An aspartate on a helix of the target, a HEPN domain-containing protein from Alphaproteobacteria, forms hydrogen bonds with a whole stretch of backbone in the CDR2 loop of the starting binder, a 125-residue nanobody.

Target sequence: MSLVSFPKSFTPDIALADTFFRNAAAHLDGADWAADRGRNNAALHAIAIALELLLKSHLLRTATDDRWNRRHIGHDLDKAARYAARAGLGLPPQLHSVIAQLHPHFQRGGFQRDASRSCPSGFSLDARHIARQLAQTLLEQERRVNNARCS

Starting binder sequence: QVQLQESGGGLVQPGSSLRLSCAASGFTIDEHIMHWVRQAPGKGPEWVSIILAALGSKNYATSVKGRFSISRDNPSKTLYLQMNSLRPEDSAVYYCARAPHKIPQGILRMDYDYRGQGTQVTVSS

This is the structural model for those sequences.
């Protein structure tokens, strides 16, 4: 699938981007809670939501608006990652492996079928680790942008 | 009871190789993210390598990339660090470490819930 061009004109929605980031962090905490209770499908669903929100948070700051994201990305984690990388986000190397496991369940069905049945033991721990690396990268890139006016 | 025990360290000359082992008990090693960490005298801990639980993907600190290799043998519950082309700056106590199942400070912390007693590696002429 080919990617489309970013919008020609764009106004950053920093408030929505911040809201998406905070909600992603809450979903990662929820994934820990669910995993501790053996609710592995719920944990994986929360991780998928967190990844989408993190990737779209970056796009809302740098390249797109929410309407564009809904139209051209929806719940497609692979597209979200590809667009975020095109917009300059450094992706953890293993993110695409996590997305490959979550994408079929997240794009359709909303995890109504149990995604954890097709995942090896330890996958939710890997996925949470990688999602937290992504969030750290976002915070570090935001700090660089905020500090750049002093250079 | 979760236990990790490192072995295979020693005194070697620069350019030598060593293979460190980490025997794990009380848990299934491929269900956890595992690390190697080292600590030289008077310095803080330095992360060396990671192997992911299910995905098995590996990564390394820049200072060791291309020279060190992490691996595991799940039936024997053993984690390995193959260290090639050793340098004097690799001298340290080496620890295997298990990442926590839960990280309570939100997103931005890496920590270890168990590590072994360590094995000494000394590289000197």
């Amino acid at each position: 699938m080919s990617l489309v061009s970013f919008p020609k004109s764009f106004t950053p929605d920093i408030a929505l981007a911040d809201t998406f980031f905070r909600n992603a962090a809450a979903h990662l905490d929820g994934a820990d809670w669910a995993a501790d209770r053996g609710r592995n499908n719920a944990a994986l669903h929360a991780i998928a939501i967190a990844l989408e929100l993190l990737l779209k948070s970056h796009l809302l700051r740098t390249a797109t608006d929410d309407r564009w994201n809904r139209r051209h990305i929806g719940h497609d984690l692979d597209k979200a990652a590809r667009y975020a990388a095109r917009a300059g986000l450094g992706l953890p190397p293993q993110l695409h492996s996590v997305i490959a496991q979550l994408h079929p369940h997240f794009q359709r069905g909303g995890f109504q079928r149990d995604a954890s049945r097709s995942c090896p033991s330890g996958f939710s721990l890997d996925a949470r680790h990688i999602a937290r690396q992504l969030a750290q990268t976002l915070l570090e890139q935001e700090r660089r942008v905020n500090n750049a006016r002093c250079s | 009871q979760v236990q990790l025990q490192e072995s295979g360290g020693g005194l070697v000359q620069p350019g030598s190789s060593l293979r460190l082992s980490c025997a794990a008990s009380g848990f299934t090693i491929d269900e956890h993210i595992m690390h190697w960490v080292r600590q030289a005298p008077g310095k803080g801990p330095e992360w060396v390598s990671i192997i992911l639980a299910a995905l098995g993907s590996k990564n390394y600190a820049t200072s060791v990339k291309g020279r060190f290799s992490i691996s595991r043998d799940n039936p024997s519950k053993t984690l390995y660090l193959q260290m090639n082309s050793l340098r004097p700056e690799d001298s340290a106590v080496y620890y295997c470490a298990r990442a926590p199942h839960k990280i309570p400070q939100g997103i931005l912390r890496m920590d270890y819930d168990y590590r072994g007693q360590g094995t000494q590696v000394t590289v000197s002429s």

This residue is target Asp126, with both chains numbered sequentially rather than by an antibody scheme. Nearby, CDR1 meets target Ser121, Leu125 and His129, while CDR3 reaches the acidic Asp32 and Asp36 and a hydrophobic patch around Phe21, Ala25 and Ala135. All structures and outcomes here come from computation, and none from experiment. Each variant is compared with the parent sequence, the best design up to that point, and only improvements are carried forward.

## Variant 1: S57L+K102S

If S57L+K102S is applied to the binder, predicted binding falls sharply. In the parent sequence, Ser57 rests against target Gln94, and Lys102 forms a salt bridge with target Asp36. The variant cannot be placed reliably on the target. Losing the charge pair is a plausible cause, although the two substitutions are not separated.

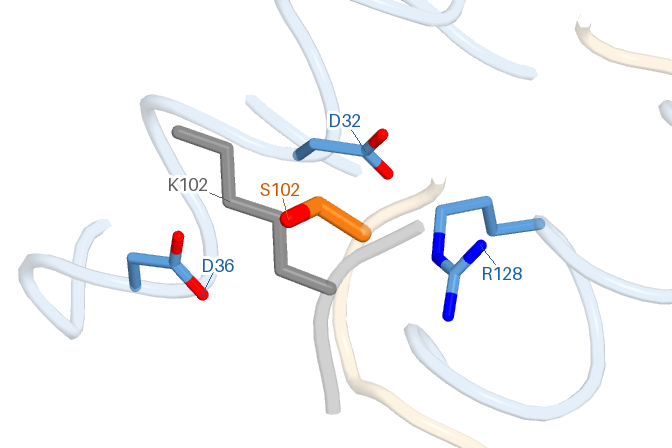
K102S near target Asp32, Asp36 and Arg128, with the old side chain gray, the new one orange and target residues blue. The close-ups each come from a single predicted structure, whose polar contacts are dashed; a bond that most other predictions lack is treated as absent in the text.

## Variant 2: E31D+A53V

The computed outcome for E31D+A53V is a large loss. Binder Glu31 originally hydrogen-bonds to target Ser121, and binder Ala53 lies against target Gly122 while its backbone bonds to Asp126. No dependable complex emerges afterward. The shorter aspartate may lack reach, or the branched valine may crowd the loop.

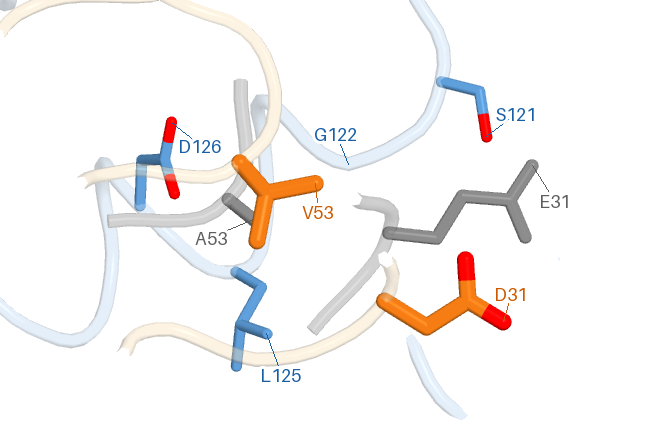
E31D+A53V beside target Ser121, Gly122, Leu125 and Asp126.

## Variant 3: G106L

After G106L, the binder is expected to lose affinity. Its Gly106 only grazes target Arg132, and the leucine variant's position on the target is uncertain. This CDR3 conformation may need glycine's flexibility or small size.

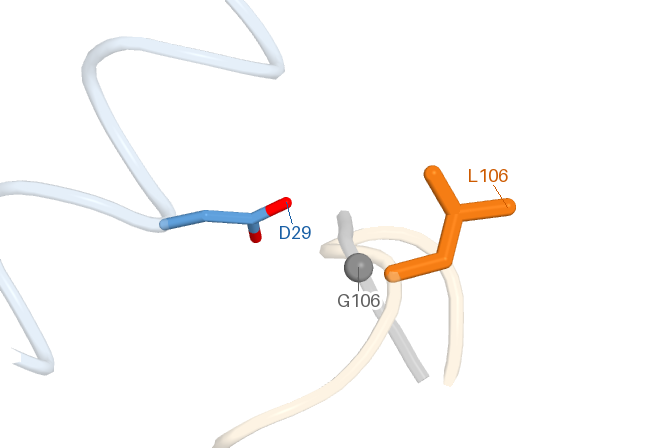
G106L shown with target Asp29.

## Variant 4: H101R

Next to the parent sequence, the H101R variant is predicted to bind better. Binder Arg101 keeps the backbone hydrogen bond to target Arg128 and adds packing against Leu125. Binder Ile107 and Leu108 gain backbone bonds to target Arg132, though some packing elsewhere is lost. The longer side chain may help seat CDR3, and H101R is carried forward.

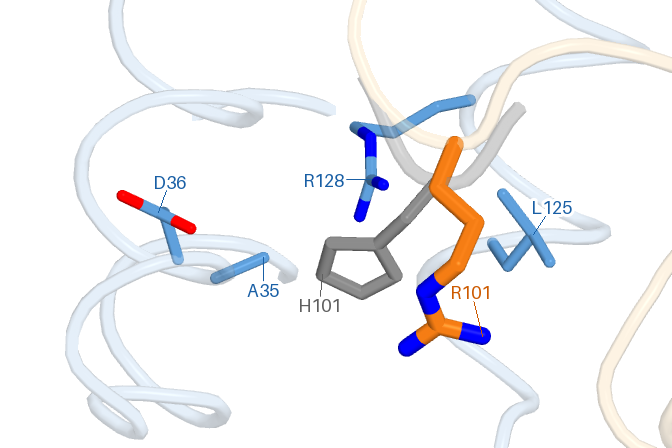
H101R among target Ala35, Asp36, Leu125 and Arg128.

## Variant 5: K102R

Incorporating K102R leaves modelled affinity about the same. Lysine and arginine both form a salt bridge with target Asp36, suggesting that the positive charge matters more than the group carrying it. The binder keeps Lys102.

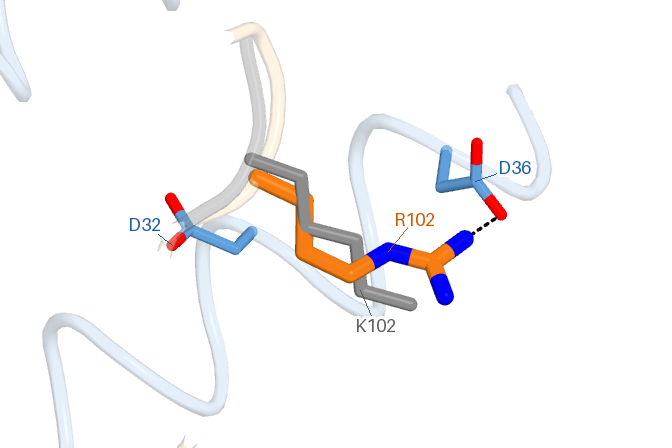
K102R beside target Asp32 and Asp36.

## Variant 6: G106L with Arg101 present

If G106L is applied to the parent sequence that now carries Arg101, predicted binding drops steeply. The glycine lightly touches target Asp29, and the leucine merely brushes Arg132. The backbone bonds from binder Ile107 and Leu108 to target Arg132 disappear, as does binder Arg101's contact with target Leu125. Leucine appears to disturb the loop without becoming buried itself.

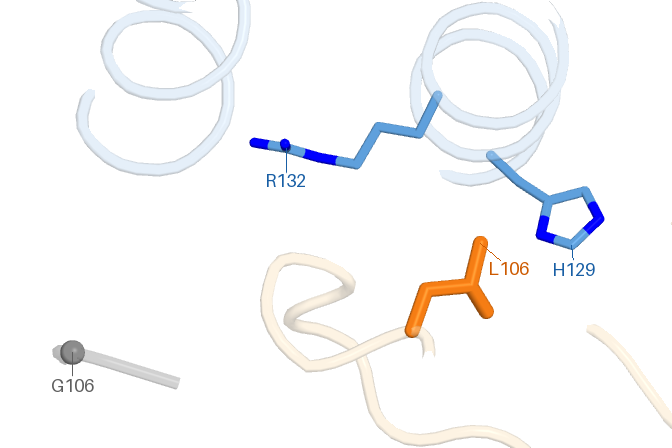
G106L near target His129 and Arg132, with the old binder laid onto the new pose.

## Variant 7: H32Y+L108P

For H32Y+L108P, the computed result is a heavy loss. Binder His32 has only marginal contact with target Leu125, whereas binder Leu108 sits against target Ala135 and Gln136 and bonds through its backbone to Arg132. The variant has no trustworthy pose. Proline's rigid backbone could distort CDR3, but the tyrosine may also contribute.

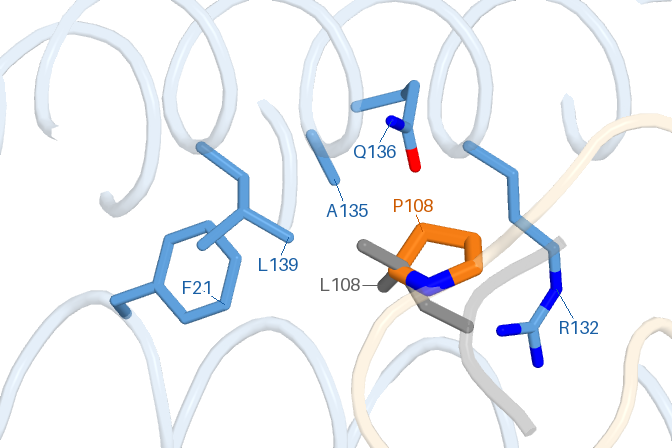
L108P with target Phe21, Arg132, Ala135, Gln136 and Leu139.

## Variant 8: R101Q+R109S

After R101Q+R109S, the binder shows much lower predicted affinity. Its Arg101 contacts target Leu125 and Arg128, and its Arg109 lies along target Arg132 and Gln133. With both replaced, the binding mode is unresolved. Reduced packing or reduced positive charge at either position could be responsible.

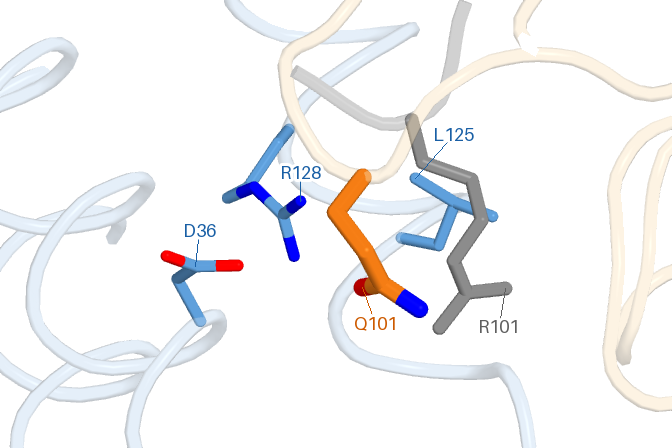
R101Q near target Asp36, Leu125 and Arg128.

## Variant 9: N59Y

Compared with the parent sequence, the N59Y variant is predicted to bind far worse. Binder Asn59 only skims target Pro93 and Gln94, and the tyrosine variant is not docked with confidence. The ring may be too bulky, but such light contacts do not explain so large a loss.

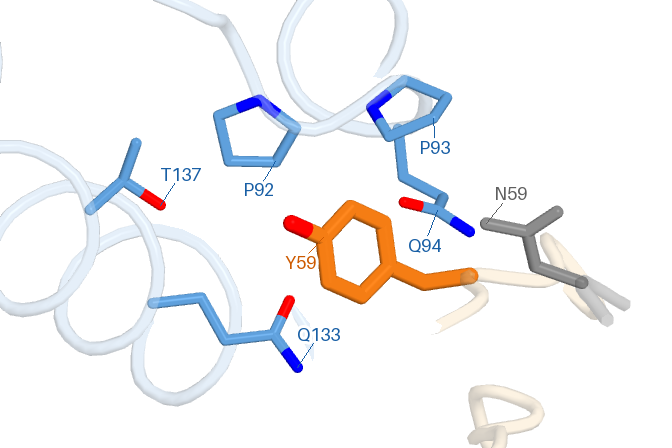
N59Y with target Pro92, Pro93, Gln94, Gln133 and Thr137.

## Variant 10: L52P+I107T

Incorporating L52P+I107T greatly reduces computed affinity. Binder Leu52 nestles against target Gln94, Asp126 and Ile130, and binder Ile107 makes a backbone bond to target Arg132. The new contacts cannot be assigned reliably. Proline could reshape the CDR2 segment that holds target Asp126, though a cost from the polar threonine is not excluded.

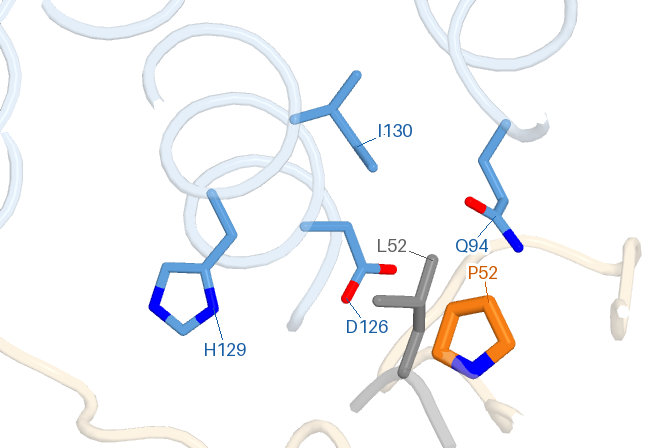
L52P among target Gln94, Asp126, His129 and Ile130.

## Variant 11: Q105G+G106L

If Q105G+G106L is applied, predicted binding goes up. Binder Gln105 and Gly106 scarcely reach target Asp29. In the variant, the Gly105 backbone hydrogen-bonds to target Asp29 and Arg132, and binder Leu106 covers target Phe21, Ala25 and Ala135. Binder Ile107 and Leu108 give up their backbone bonds to target Arg132.

Since G106L alone is unfavorable in both earlier backgrounds, glycine at 105 probably lets the loop turn so that leucine reaches the hydrophobic patch. Q105G is not tested alone, and both substitutions are carried forward.

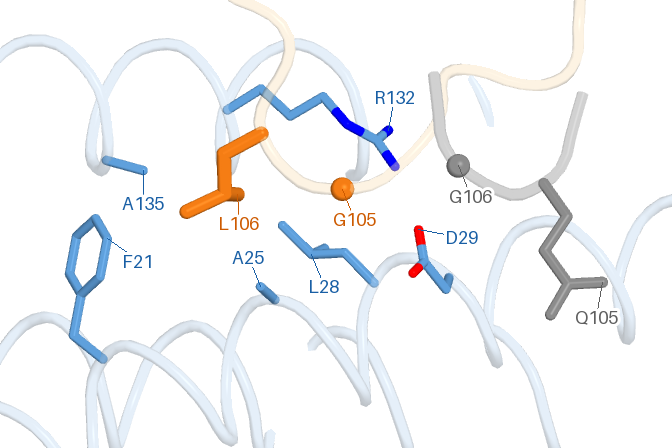
Q105G+G106L with target Phe21, Ala25, Asp29, Arg132 and Ala135, the old binder laid onto the new pose.

## Variant 12: K102Y

The modelled outcome for K102Y is a loss. Binder Lys102 lies against target Asp32 and Trp33 and pairs with Asp36. Tyrosine instead hydrogen-bonds to target His129 and leans on Arg132. These contacts apparently do not make up for leaving the acidic patch without its positive partner.

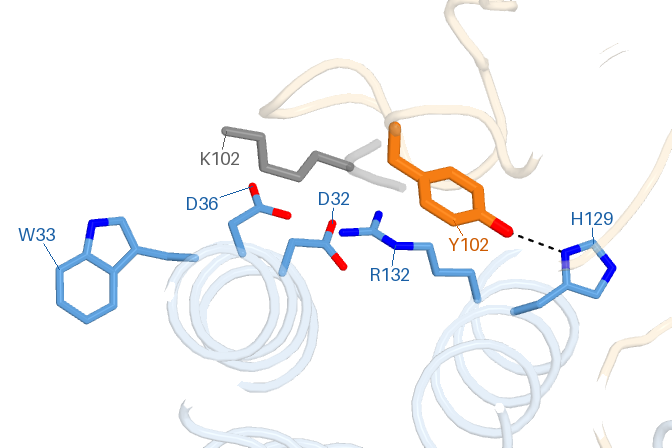
K102Y among target Asp32, Trp33, Asp36, His129 and Arg132.

## Variant 13: A99Q

After A99Q, the binder is expected to gain affinity. Its Ala99 makes no consistent contact, whereas glutamine forms a hydrogen bond with target His129. The longer polar side chain seems to bridge a gap while leaving other contacts intact. A99Q joins the parent sequence.

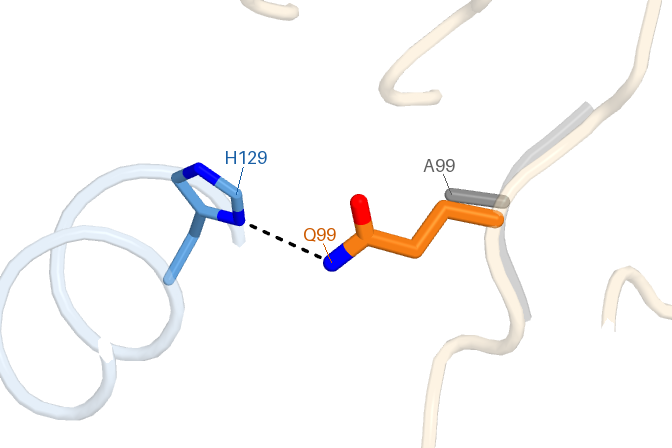
A99Q beside target His129.

## Variant 14: L55F

Next to the parent sequence, the L55F variant is predicted to bind about equally well. Both residues touch target Gln94 and Asp126 and keep the backbone bond to the latter. Phenylalanine also reaches target Ser97, Val98, Phe123 and Ile130, so the contacts alone do not explain the lack of gain. The binder retains Leu55.

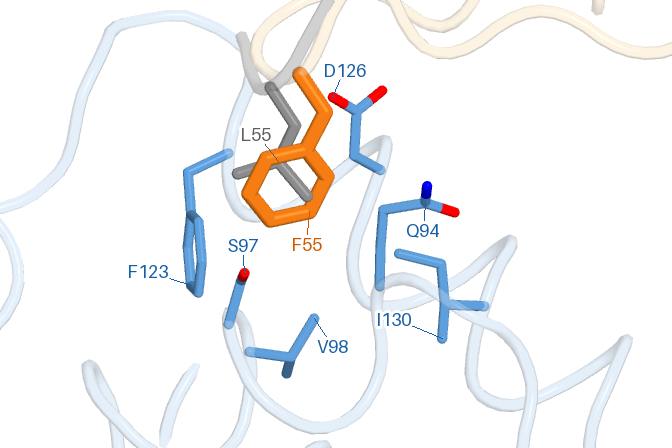
L55F with target Gln94, Ser97, Val98, Phe123, Asp126 and Ile130.

## Variant 15: A53R

Incorporating A53R strongly reduces predicted affinity. Arginine preserves alanine's contacts with target Gly122 and Asp126 and adds a hydrogen bond to Ser121, but binder Glu31 loses its hold on that same serine. The long side chain may displace Glu31. A need for a small residue here would also fit the result for E31D+A53V.

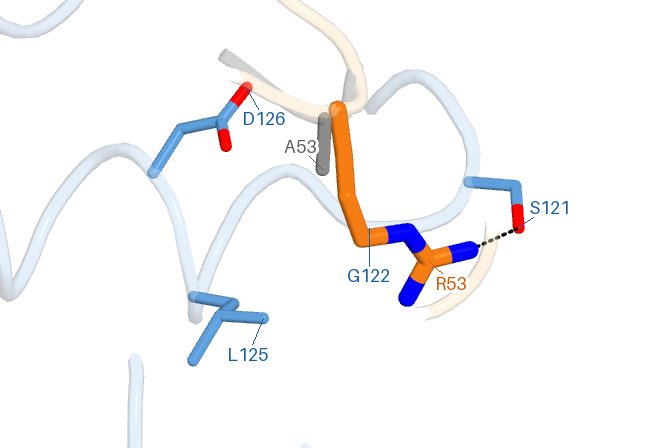
A53R near target Ser121, Gly122, Leu125 and Asp126.

## Variant 16: L106W+L108T

If L106W+L108T is applied, computed binding goes down sharply. Relative to leucine, binder Trp106 keeps target Ala25 and Ala135 but trades Phe21 for Leu139. Binder Thr108 loses leucine's packing against target His129, Arg132 and Gln133, and binder Lys102 and Ile103 lose contacts with target Asp32. Excess bulk at 106, lost hydrophobic surface at 108, or both may unsettle CDR3.

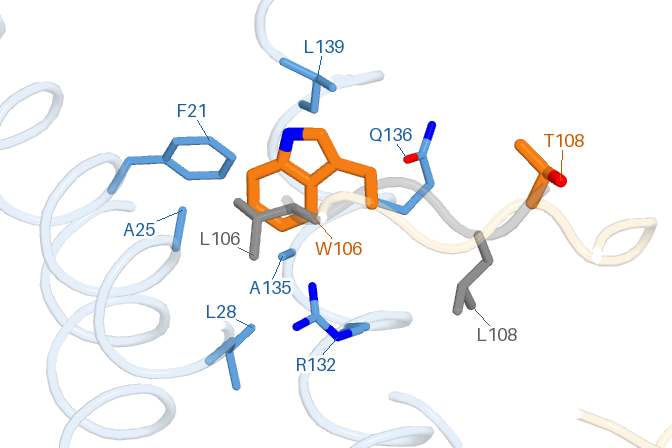
L106W+L108T with target Phe21, Ala25, Arg132, Ala135 and Leu139.

## Variant 17: A54V+I103G

The predicted outcome for A54V+I103G is a large loss. Binder Val54 retains alanine's contacts with target Pro120, Gly122, Phe123 and Asp126. Binder Gly103 keeps the backbone bonds to target Asp32 and Arg132 but lacks isoleucine's packing against the arginine. That lost packing, a looser loop or crowding by valine could each contribute.

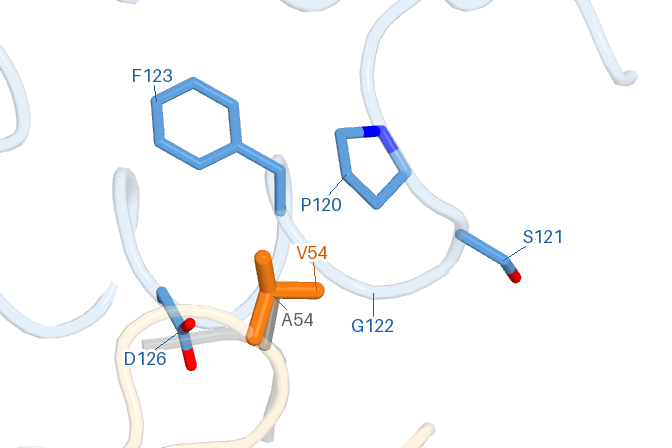
A54V beside target Pro120, Ser121, Gly122, Phe123 and Asp126.

## The resulting design

The best design overall carries A99Q+H101R+Q105G+G106L. It is predicted to bind far better than the starting nanobody, and its interface is modelled with confidence.

Final binder sequence: QVQLQESGGGLVQPGSSLRLSCAASGFTIDEHIMHWVRQAPGKGPEWVSIILAALGSKNYATSVKGRFSISRDNPSKTLYLQMNSLRPEDSAVYYCARQPRKIPGLILRMDYDYRGQGTQVTVSS

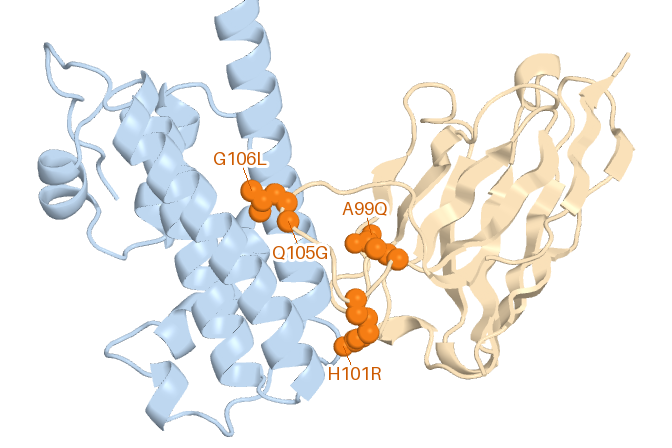
The whole final complex, with the target pale blue, the binder pale orange and side chains that differ from the start as orange spheres.

## What the target wants from a binder

The predictions favor a compact CDR2 whose backbone at positions 53 to 55 bonds to target Asp126. Small residues appear to suit binder positions 53 and 54, with leucine at 52 and either leucine or phenylalanine at 55. Alongside, binder Glu31 bonds to target Ser121, and binder Ile33 and Ile50 cover target His129.

In CDR3, they favor glutamine at 99 to reach target His129, arginine at 101, and a positive side chain at 102 for target Asp36. Leucine at 106 suits the target's Phe21, Ala25 and Ala135 patch, but among these variants only with glycine at 105. Aliphatic residues at 103 and 108 pack against target Arg132, although the evidence for their importance comes from paired substitutions.

The predictions argue against arginine at 53 and tyrosine at 59 or 102, and less directly against proline at 52 or 108 and tryptophan at 106. Added contacts do not by themselves improve predicted binding, particularly when they displace an existing hydrogen bond or salt bridge.